# Exploring a minibinder for Rof

The target is the transcriptional antiterminator Rof from Gammaproteobacteria.

Target sequence: MSSDYTPIACALHDEYEIAVMHLQPLHLCWKEVDGSRGEADVLPVDIEVKNGEEFLVVKLKQADAVKHIRLDRIVSHK

Starting minibinder sequence: QPIEALAERVARTMSDEMKAVYREFLYLQENPPSLSGEERARYERKFAGFRKRILRRHERLERLAQQ

Predicted starting complex, target first:
């Protein structure tokens, strides 16, 4: 019923929005649900909201795949 | 009209860089350039995203205000 999502600060959200608008590649490090870590150069293509949770939608350069990363699980970005 | 009023309200919570992008977009809406081909496609993608971002920002602010 309730979500454990913690909304990120507006300033950080703006950074992702700007990266999406400029198609600016990012080097992301994030946590997966199972506790493992992901790290990759990605192309941010959108921010999506689902059930009050916010996700960065990214394209992984080498895999030709789209991934949705919840904003509060992103550890760092360049 | 309603999207413009909403955009003005949510802009107050934006970083300076985001405000600049927003203002440029409003200017281009009122002064659409004569574009063709790939340039027009880029412009149309930017415009299609503008409404979505404004509505999404408004919804975000409402969620945050619920405490």
């Amino acid at each position: 019923m309730s979500s454990d999502y913690t909304p990120i600060a507006c300033a950080l959200h703006d950074e992702y929005e700007i990266a999406v608008m400029h198609l600016q590649p990012l080097h992301l490090c994030w946590k997966e649900v199972d506790g493992s870590r992901g790290e990759a150069d990605v192309l941010p293509v959108d921010i999506e909201v689902k059930n009050g949770e916010e996700f960065l939608v990214v394209k992984l350069k080498q895999a030709d795949a789209v991934k949705h990363i919840r904003l509060d699980r992103i550890v760092s970005h360049k | 009209q309603p999207i413009e009023a909403l955009a003005e309200r949510v802009a107050r919570t934006m970083s300076d860089e985001m405000k600049a992008v927003y203002r440029e977009f409003l200017y281009l809406q009122e002064n659409p350039p004569s574009l063709s081909g790939e340039e027009r496609a880029r412009y149309e993608r930017k415009f299609a995203g503008f409404r979505k971002r404004i509505l999404r920002r408004h919804e975000r602010l409402e969620r945050l205000a619920q405490q």

All structures and binding effects here come from computation, not measurement.

## 1. G49A

What's the binding verdict on the binder mutation G49A?

Prediction: Indifferent, with no real change. Alanine generally suits a helix better than glycine, but neither residue holds a contact with Rof from this spot in helix 3. The starting design remains the current lead.

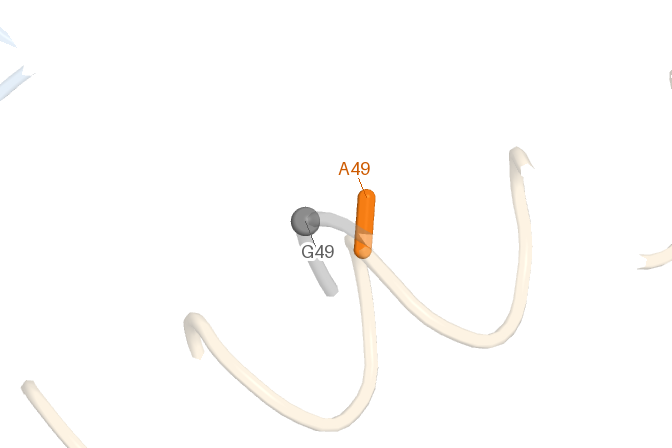
G49A, with the old side chain gray and the new one orange; target residues, blue in close-ups, are too distant to appear here. In every panel, a dashed line is a polar contact in that particular model; the text follows the consensus of the predictions, so the two can differ.

## 2. R56Q

How would you describe the impact of R56Q on binding?

Prediction: Negligible, most likely. In helix 3, R56 forms a salt bridge with Rof's D46, packs against its I47 and V49, and hydrogen-bonds to the I47 backbone. Glutamine keeps only the hydrogen bond. New salt bridges from binder R53 to target D46 and binder R57 to target E17 may compensate. The mutation is not kept.

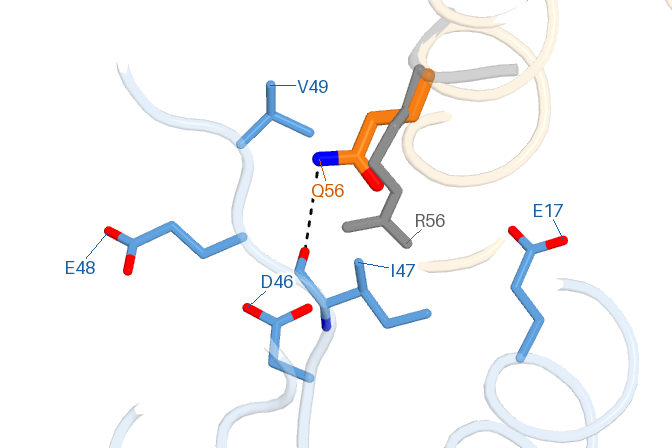
R56Q beside target E17, D46, I47 and V49.

## 3. R56Q/R63H

Is R56Q/R63H positive, negative, or null for affinity?

Prediction: Negative, most likely. The pair replaces helix 3 arginines that form salt bridges with Rof's D46 and E54, and the variant cannot be placed reliably on the target. Since R56Q alone is tolerated, the cost probably comes from R63H or from losing both charges together.

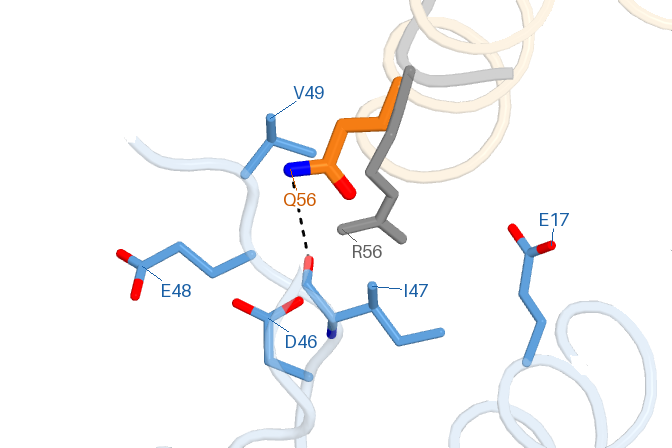
The R56Q mutation of this pair, near target D46, I47 and V49.

## 4. R60V

What's the binding verdict on R60V?

Prediction: Unfavorable, with weaker binding expected. From helix 3, R60 hydrogen-bonds to the backbone of Rof's I8, rests against its H13 and E54, and forms a salt bridge with that glutamate. Short, nonpolar valine can supply neither polar interaction, which may explain why no dependable binding mode emerges.

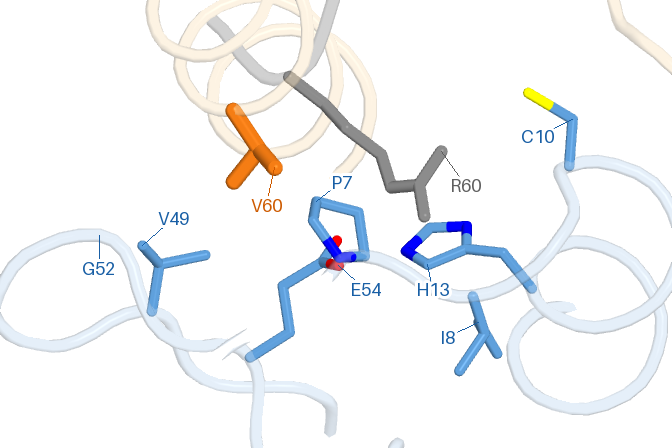
R60V among target I8, C10, H13 and E54.

## 5. M14L/R60D

How would you describe the impact of M14L/R60D on binding?

Prediction: Strongly negative, most likely. The binder's loop residue M14 only grazes target D14, while its R60 pairs with target E54. The variant's placement is uncertain. Aspartate could repel that glutamate, although the leucine may share the blame.

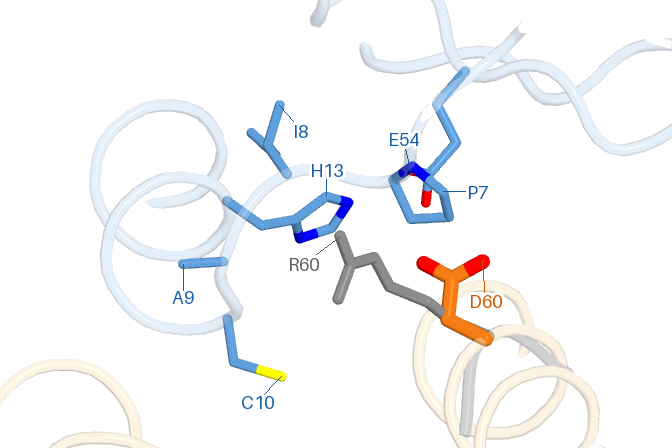
R60D laid onto the earlier design's pose, near target I8, H13 and E54.

## 6. R53E

Would you rate R53E positive, negative, or null for affinity?

Prediction: Negative, most likely. R53, in helix 3, lies against E17 and M21 on a Rof helix and forms a salt bridge with the former. The mutation would put two acids face to face, a plausible reason that the variant finds no convincing fit.

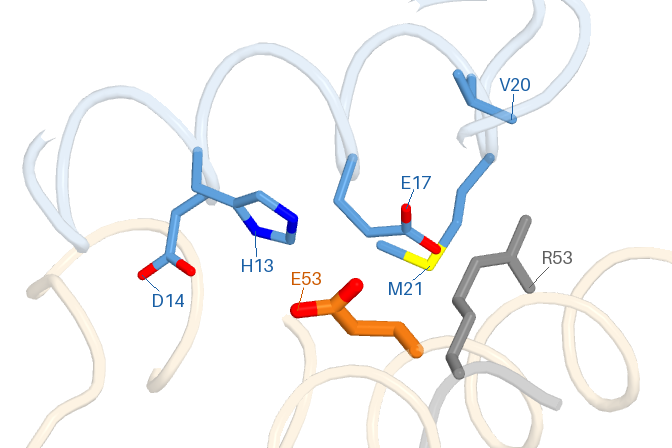
R53E near target D14, E17 and M21.

## 7. R60I

What's the binding verdict on R60I?

Prediction: Unfavorable, with weaker binding expected. Isoleucine offers more nonpolar surface than valine, yet the complex is again poorly defined. Extra bulk apparently cannot replace arginine's bonds to Rof's I8 backbone and E54.

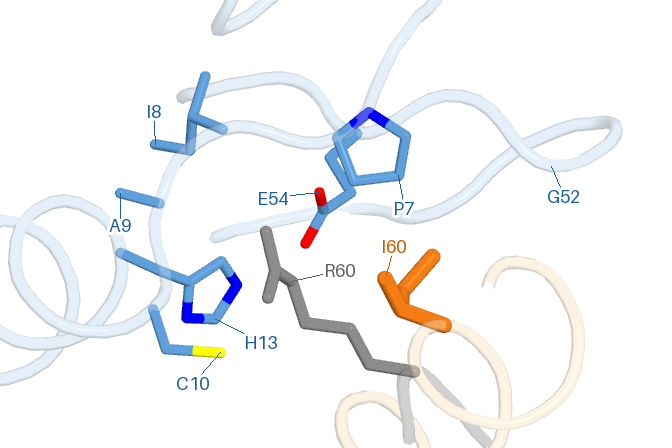
R60I with target P7, I8, H13 and E54.

## 8. R60Y

How would you describe the impact of R60Y on binding?

Prediction: Negative, most likely. Tyrosine can donate a hydrogen bond, but it has no positive charge for Rof's E54, and its rigid ring may be poorly shaped to reach the target's I8 backbone. No trustworthy bound structure is available to check this.

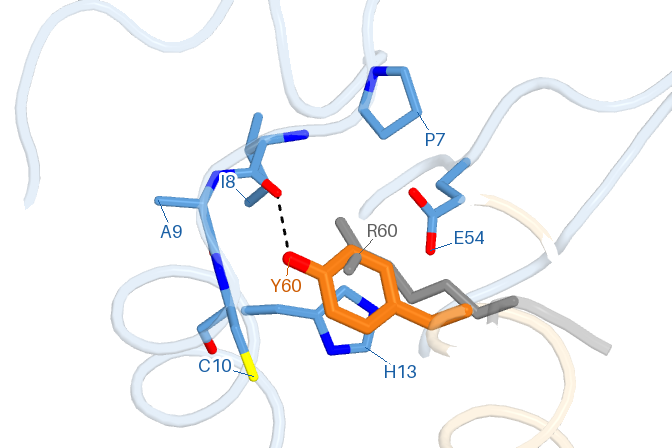
R60Y beside target I8, C10, H13 and E54.

## 9. R53K

Is R53K positive, negative, or null for affinity?

Prediction: Null, most likely. Lysine preserves the salt bridge to Rof's E17 and the packing against its M21, so one long, positive side chain seems to stand in for the other. The current lead keeps arginine.

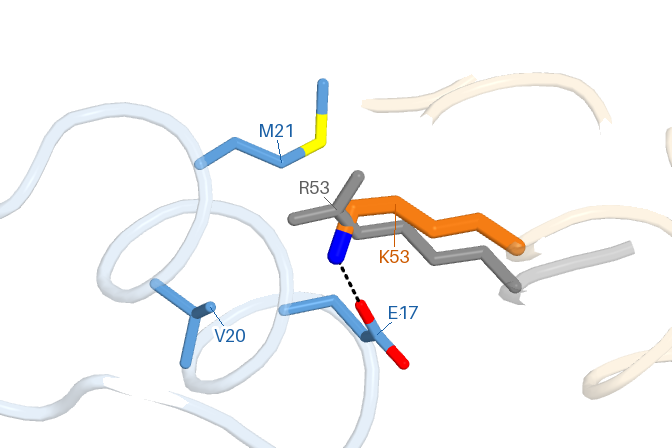
R53K facing target E17, V20 and M21.

## 10. S34A

What's the binding verdict on S34A?

Prediction: Indifferent, with no real change. Neither serine nor alanine in this binder loop makes lasting contact with Rof, so the hydroxyl appears dispensable. The starting design is still the current lead.

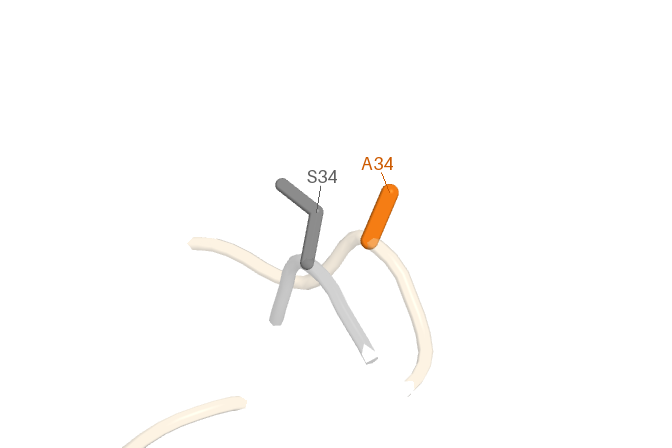
S34A, with no target residue near enough to draw.

## 11. E17L/R56D

How would you describe the impact of E17L/R56D on binding?

Prediction: Strongly negative, most likely. The binder's E17, in helix 2, normally leans on target I18, and its R56 pairs with target D46. The variant has no clear bound arrangement. Aspartate may repel Rof's D46 where neutral glutamine is tolerated, but the two mutations' effects cannot be separated.

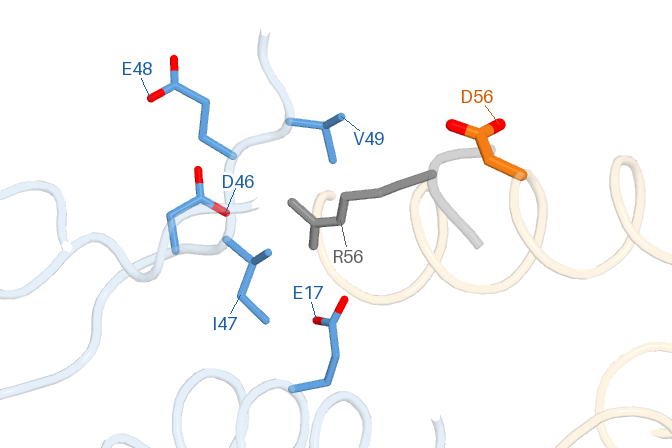
R56D near target E17, D46, I47 and E48.

## 12. R42E/R60K

Would you rate R42E/R60K positive, negative, or null for affinity?

Prediction: Positive, most likely. Lysine retains arginine's interactions with Rof's I8 backbone, H13 and E54, and adds packing against its C10. Binder R57 also gains contact with that cysteine, and binder Q67 with target P7.

Position 42, also in helix 3, has no stable contact before or after. A slimmer positive side chain at 60 is thus an attractive explanation, but neither mutation is tested alone. Both are carried forward in the new current lead.

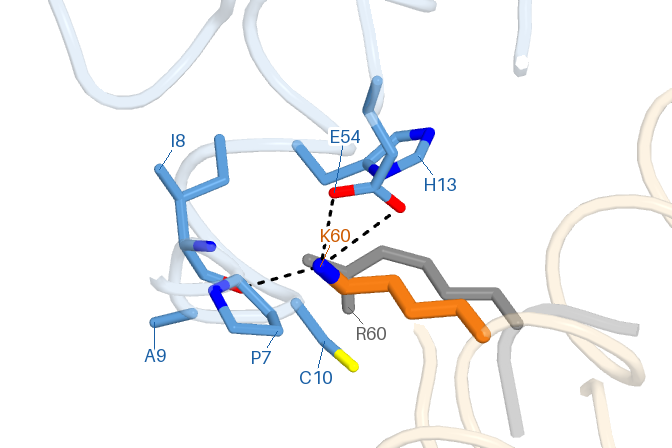
R60K among target I8, C10, H13 and E54.

## 13. M14R/K60M

What's the binding verdict on M14R/K60M?

Prediction: Unfavorable, with weaker binding expected. The new arginine touches Rof's C10 and forms a salt bridge with its D14. Methionine gives up lysine's hydrogen bond and salt bridge, settling against target P7, V49, G52 and E54.

The binder shifts, bringing its K46 and F47 onto target M21 and its F50 onto target E17, while its S15 loses both packing and hydrogen bonding with target D14. The gains apparently fail to repay these losses, and neither mutation is kept.

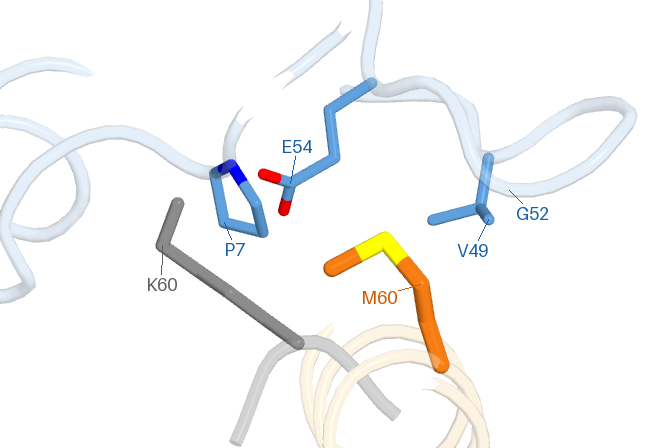
K60M with the old binder laid onto the new pose, near target P7, V49, G52 and E54.

## 14. L6Q

How would you describe the impact of L6Q on binding?

Prediction: Strongly negative, most likely. L6, in helix 1, has no persistent contact with Rof, so the interface does not explain the result. A polar glutamine might disrupt packing between the binder's own helices, and the variant cannot be positioned with confidence.

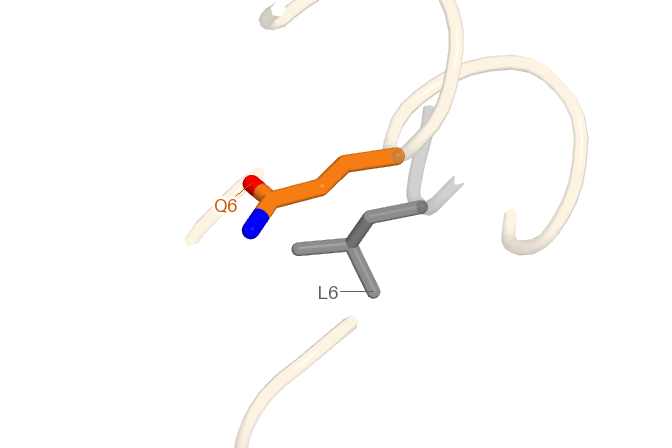
L6Q laid onto the earlier design's pose, with no target residue close enough to show.

## 15. E17A

Is E17A positive, negative, or null for affinity?

Prediction: Strongly negative, most likely. The binder's glutamate rests against Rof's I18, and with alanine the bound arrangement becomes uncertain. Lost packing or altered charge could contribute, but this modest contact does not readily explain so large a drop.

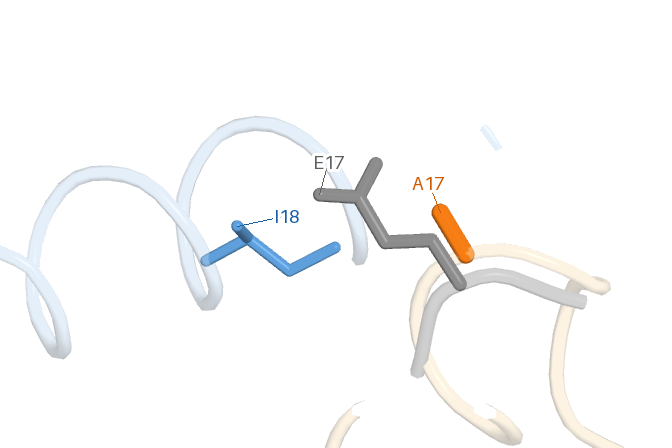
Binder E17A beside target I18.

## 16. R53F

What's the binding verdict on R53F?

Prediction: Favorable, with much stronger binding expected. Phenylalanine gives up the salt bridge to Rof's E17 but still packs against that residue and target M21. Its ring plausibly suits the methionine and the glutamate's carbon chain, without the repulsion an acid would bring.

Elsewhere, binder T13 meets target C10, while binder R45 and R57 gain hydrogen bonds to Rof's M21 backbone and H13, respectively. Some packing is lost, including binder V21 against target M21. This variant becomes the current lead.

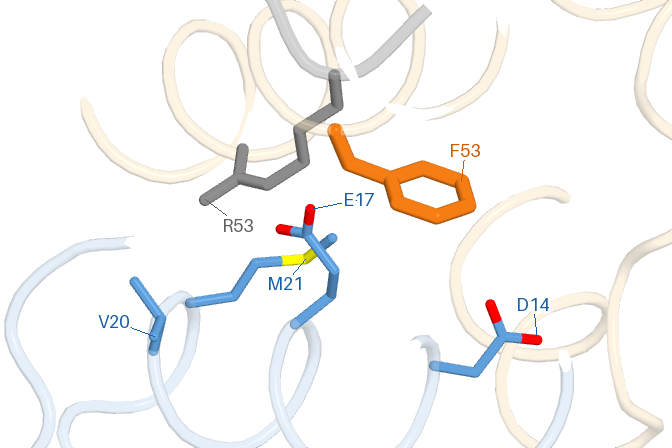
R53F with target D14, E17, V20 and M21.

## 17. E17P/R45K

How would you describe the impact of E17P/R45K on binding?

Prediction: Negligible, most likely. Proline only brushes Rof's I18, and lysine in helix 3 drops arginine's hydrogen bond to the target's M21 backbone. New packing of binder S15 against target A11 and binder R63 against target G52 may offset this. Glutamate at 17 thus appears replaceable in this setting, perhaps because proline suits the start of a helix. The current lead is unchanged.

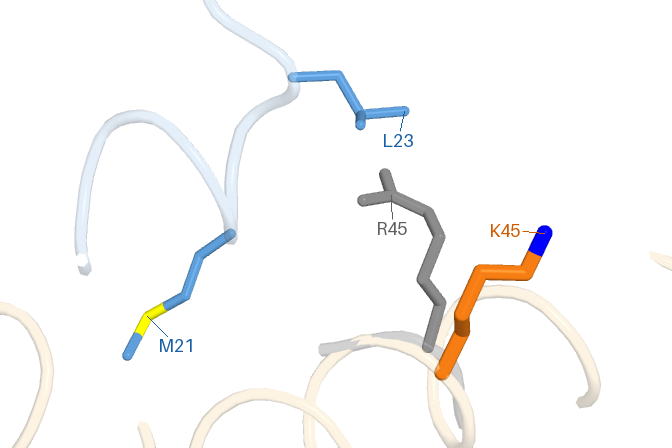
R45K near target M21 and L23.

## 18. T13S/M18I

Would you rate T13S/M18I positive, negative, or null for affinity?

Prediction: Negative, most likely. In helix 1, threonine packs against Rof's C10, whereas serine only skims its C10 and D14. In helix 2, isoleucine keeps methionine's target partners, D14, I18 and M21. Binder K60 regains packing with target E54, but binder R57 loses its hydrogen bond to target H13. The missing methyl group, the stiffer branched side chain or both could be responsible, and neither mutation is kept.

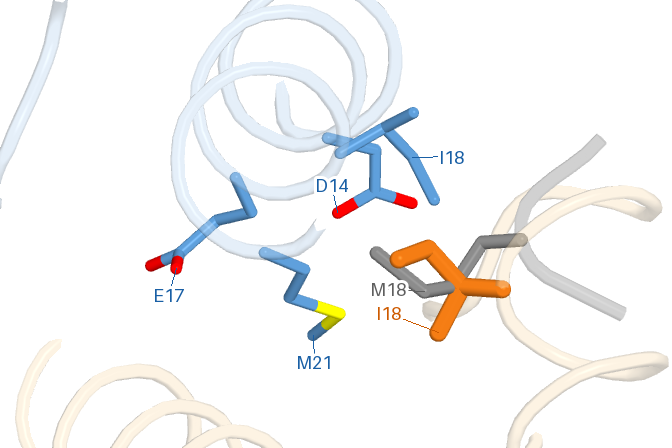
Binder M18I among target D14, E17, I18 and M21.

## What Rof wants from a binder

The best design carries R42E/R53F/R60K and is predicted to bind far better than the start, with a confidently modelled interface.

Final sequence: QPIEALAERVARTMSDEMKAVYREFLYLQENPPSLSGEERAEYERKFAGFRKFILRRHEKLERLAQQ

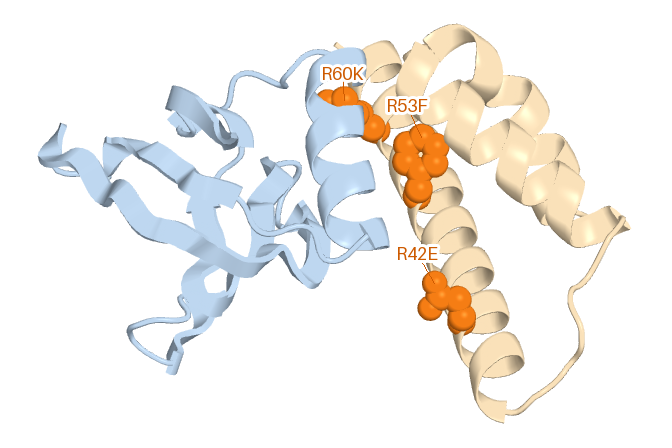
The final complex, with Rof pale blue, the binder pale orange and the R42E/R53F/R60K side chains as orange spheres.

The predictions favor a positive face on helix 3 that matches Rof's acids. Binder K52 and R56 pair with target D46, binder R56 also with target E17, binder R57 with target D14, and binder K60 and R63 with target E54. Position 60 does best with a flexible, positive side chain that also reaches Rof's I8 backbone. Position 56 tolerates glutamine, though not alongside R63H.

At binder position 53, the predictions prefer phenylalanine over a salt bridge. Binder T13, M18 and L64 supply further packing, and binder S15 hydrogen-bonds to target D14.

The predictions disfavor variants with acids at binder positions 53, 56 or 60, or uncharged residues at 60, although some were tried only in pairs. They also argue against E17A and T13S/M18I, and for keeping the binder's L6 even though it makes no steady contact with Rof.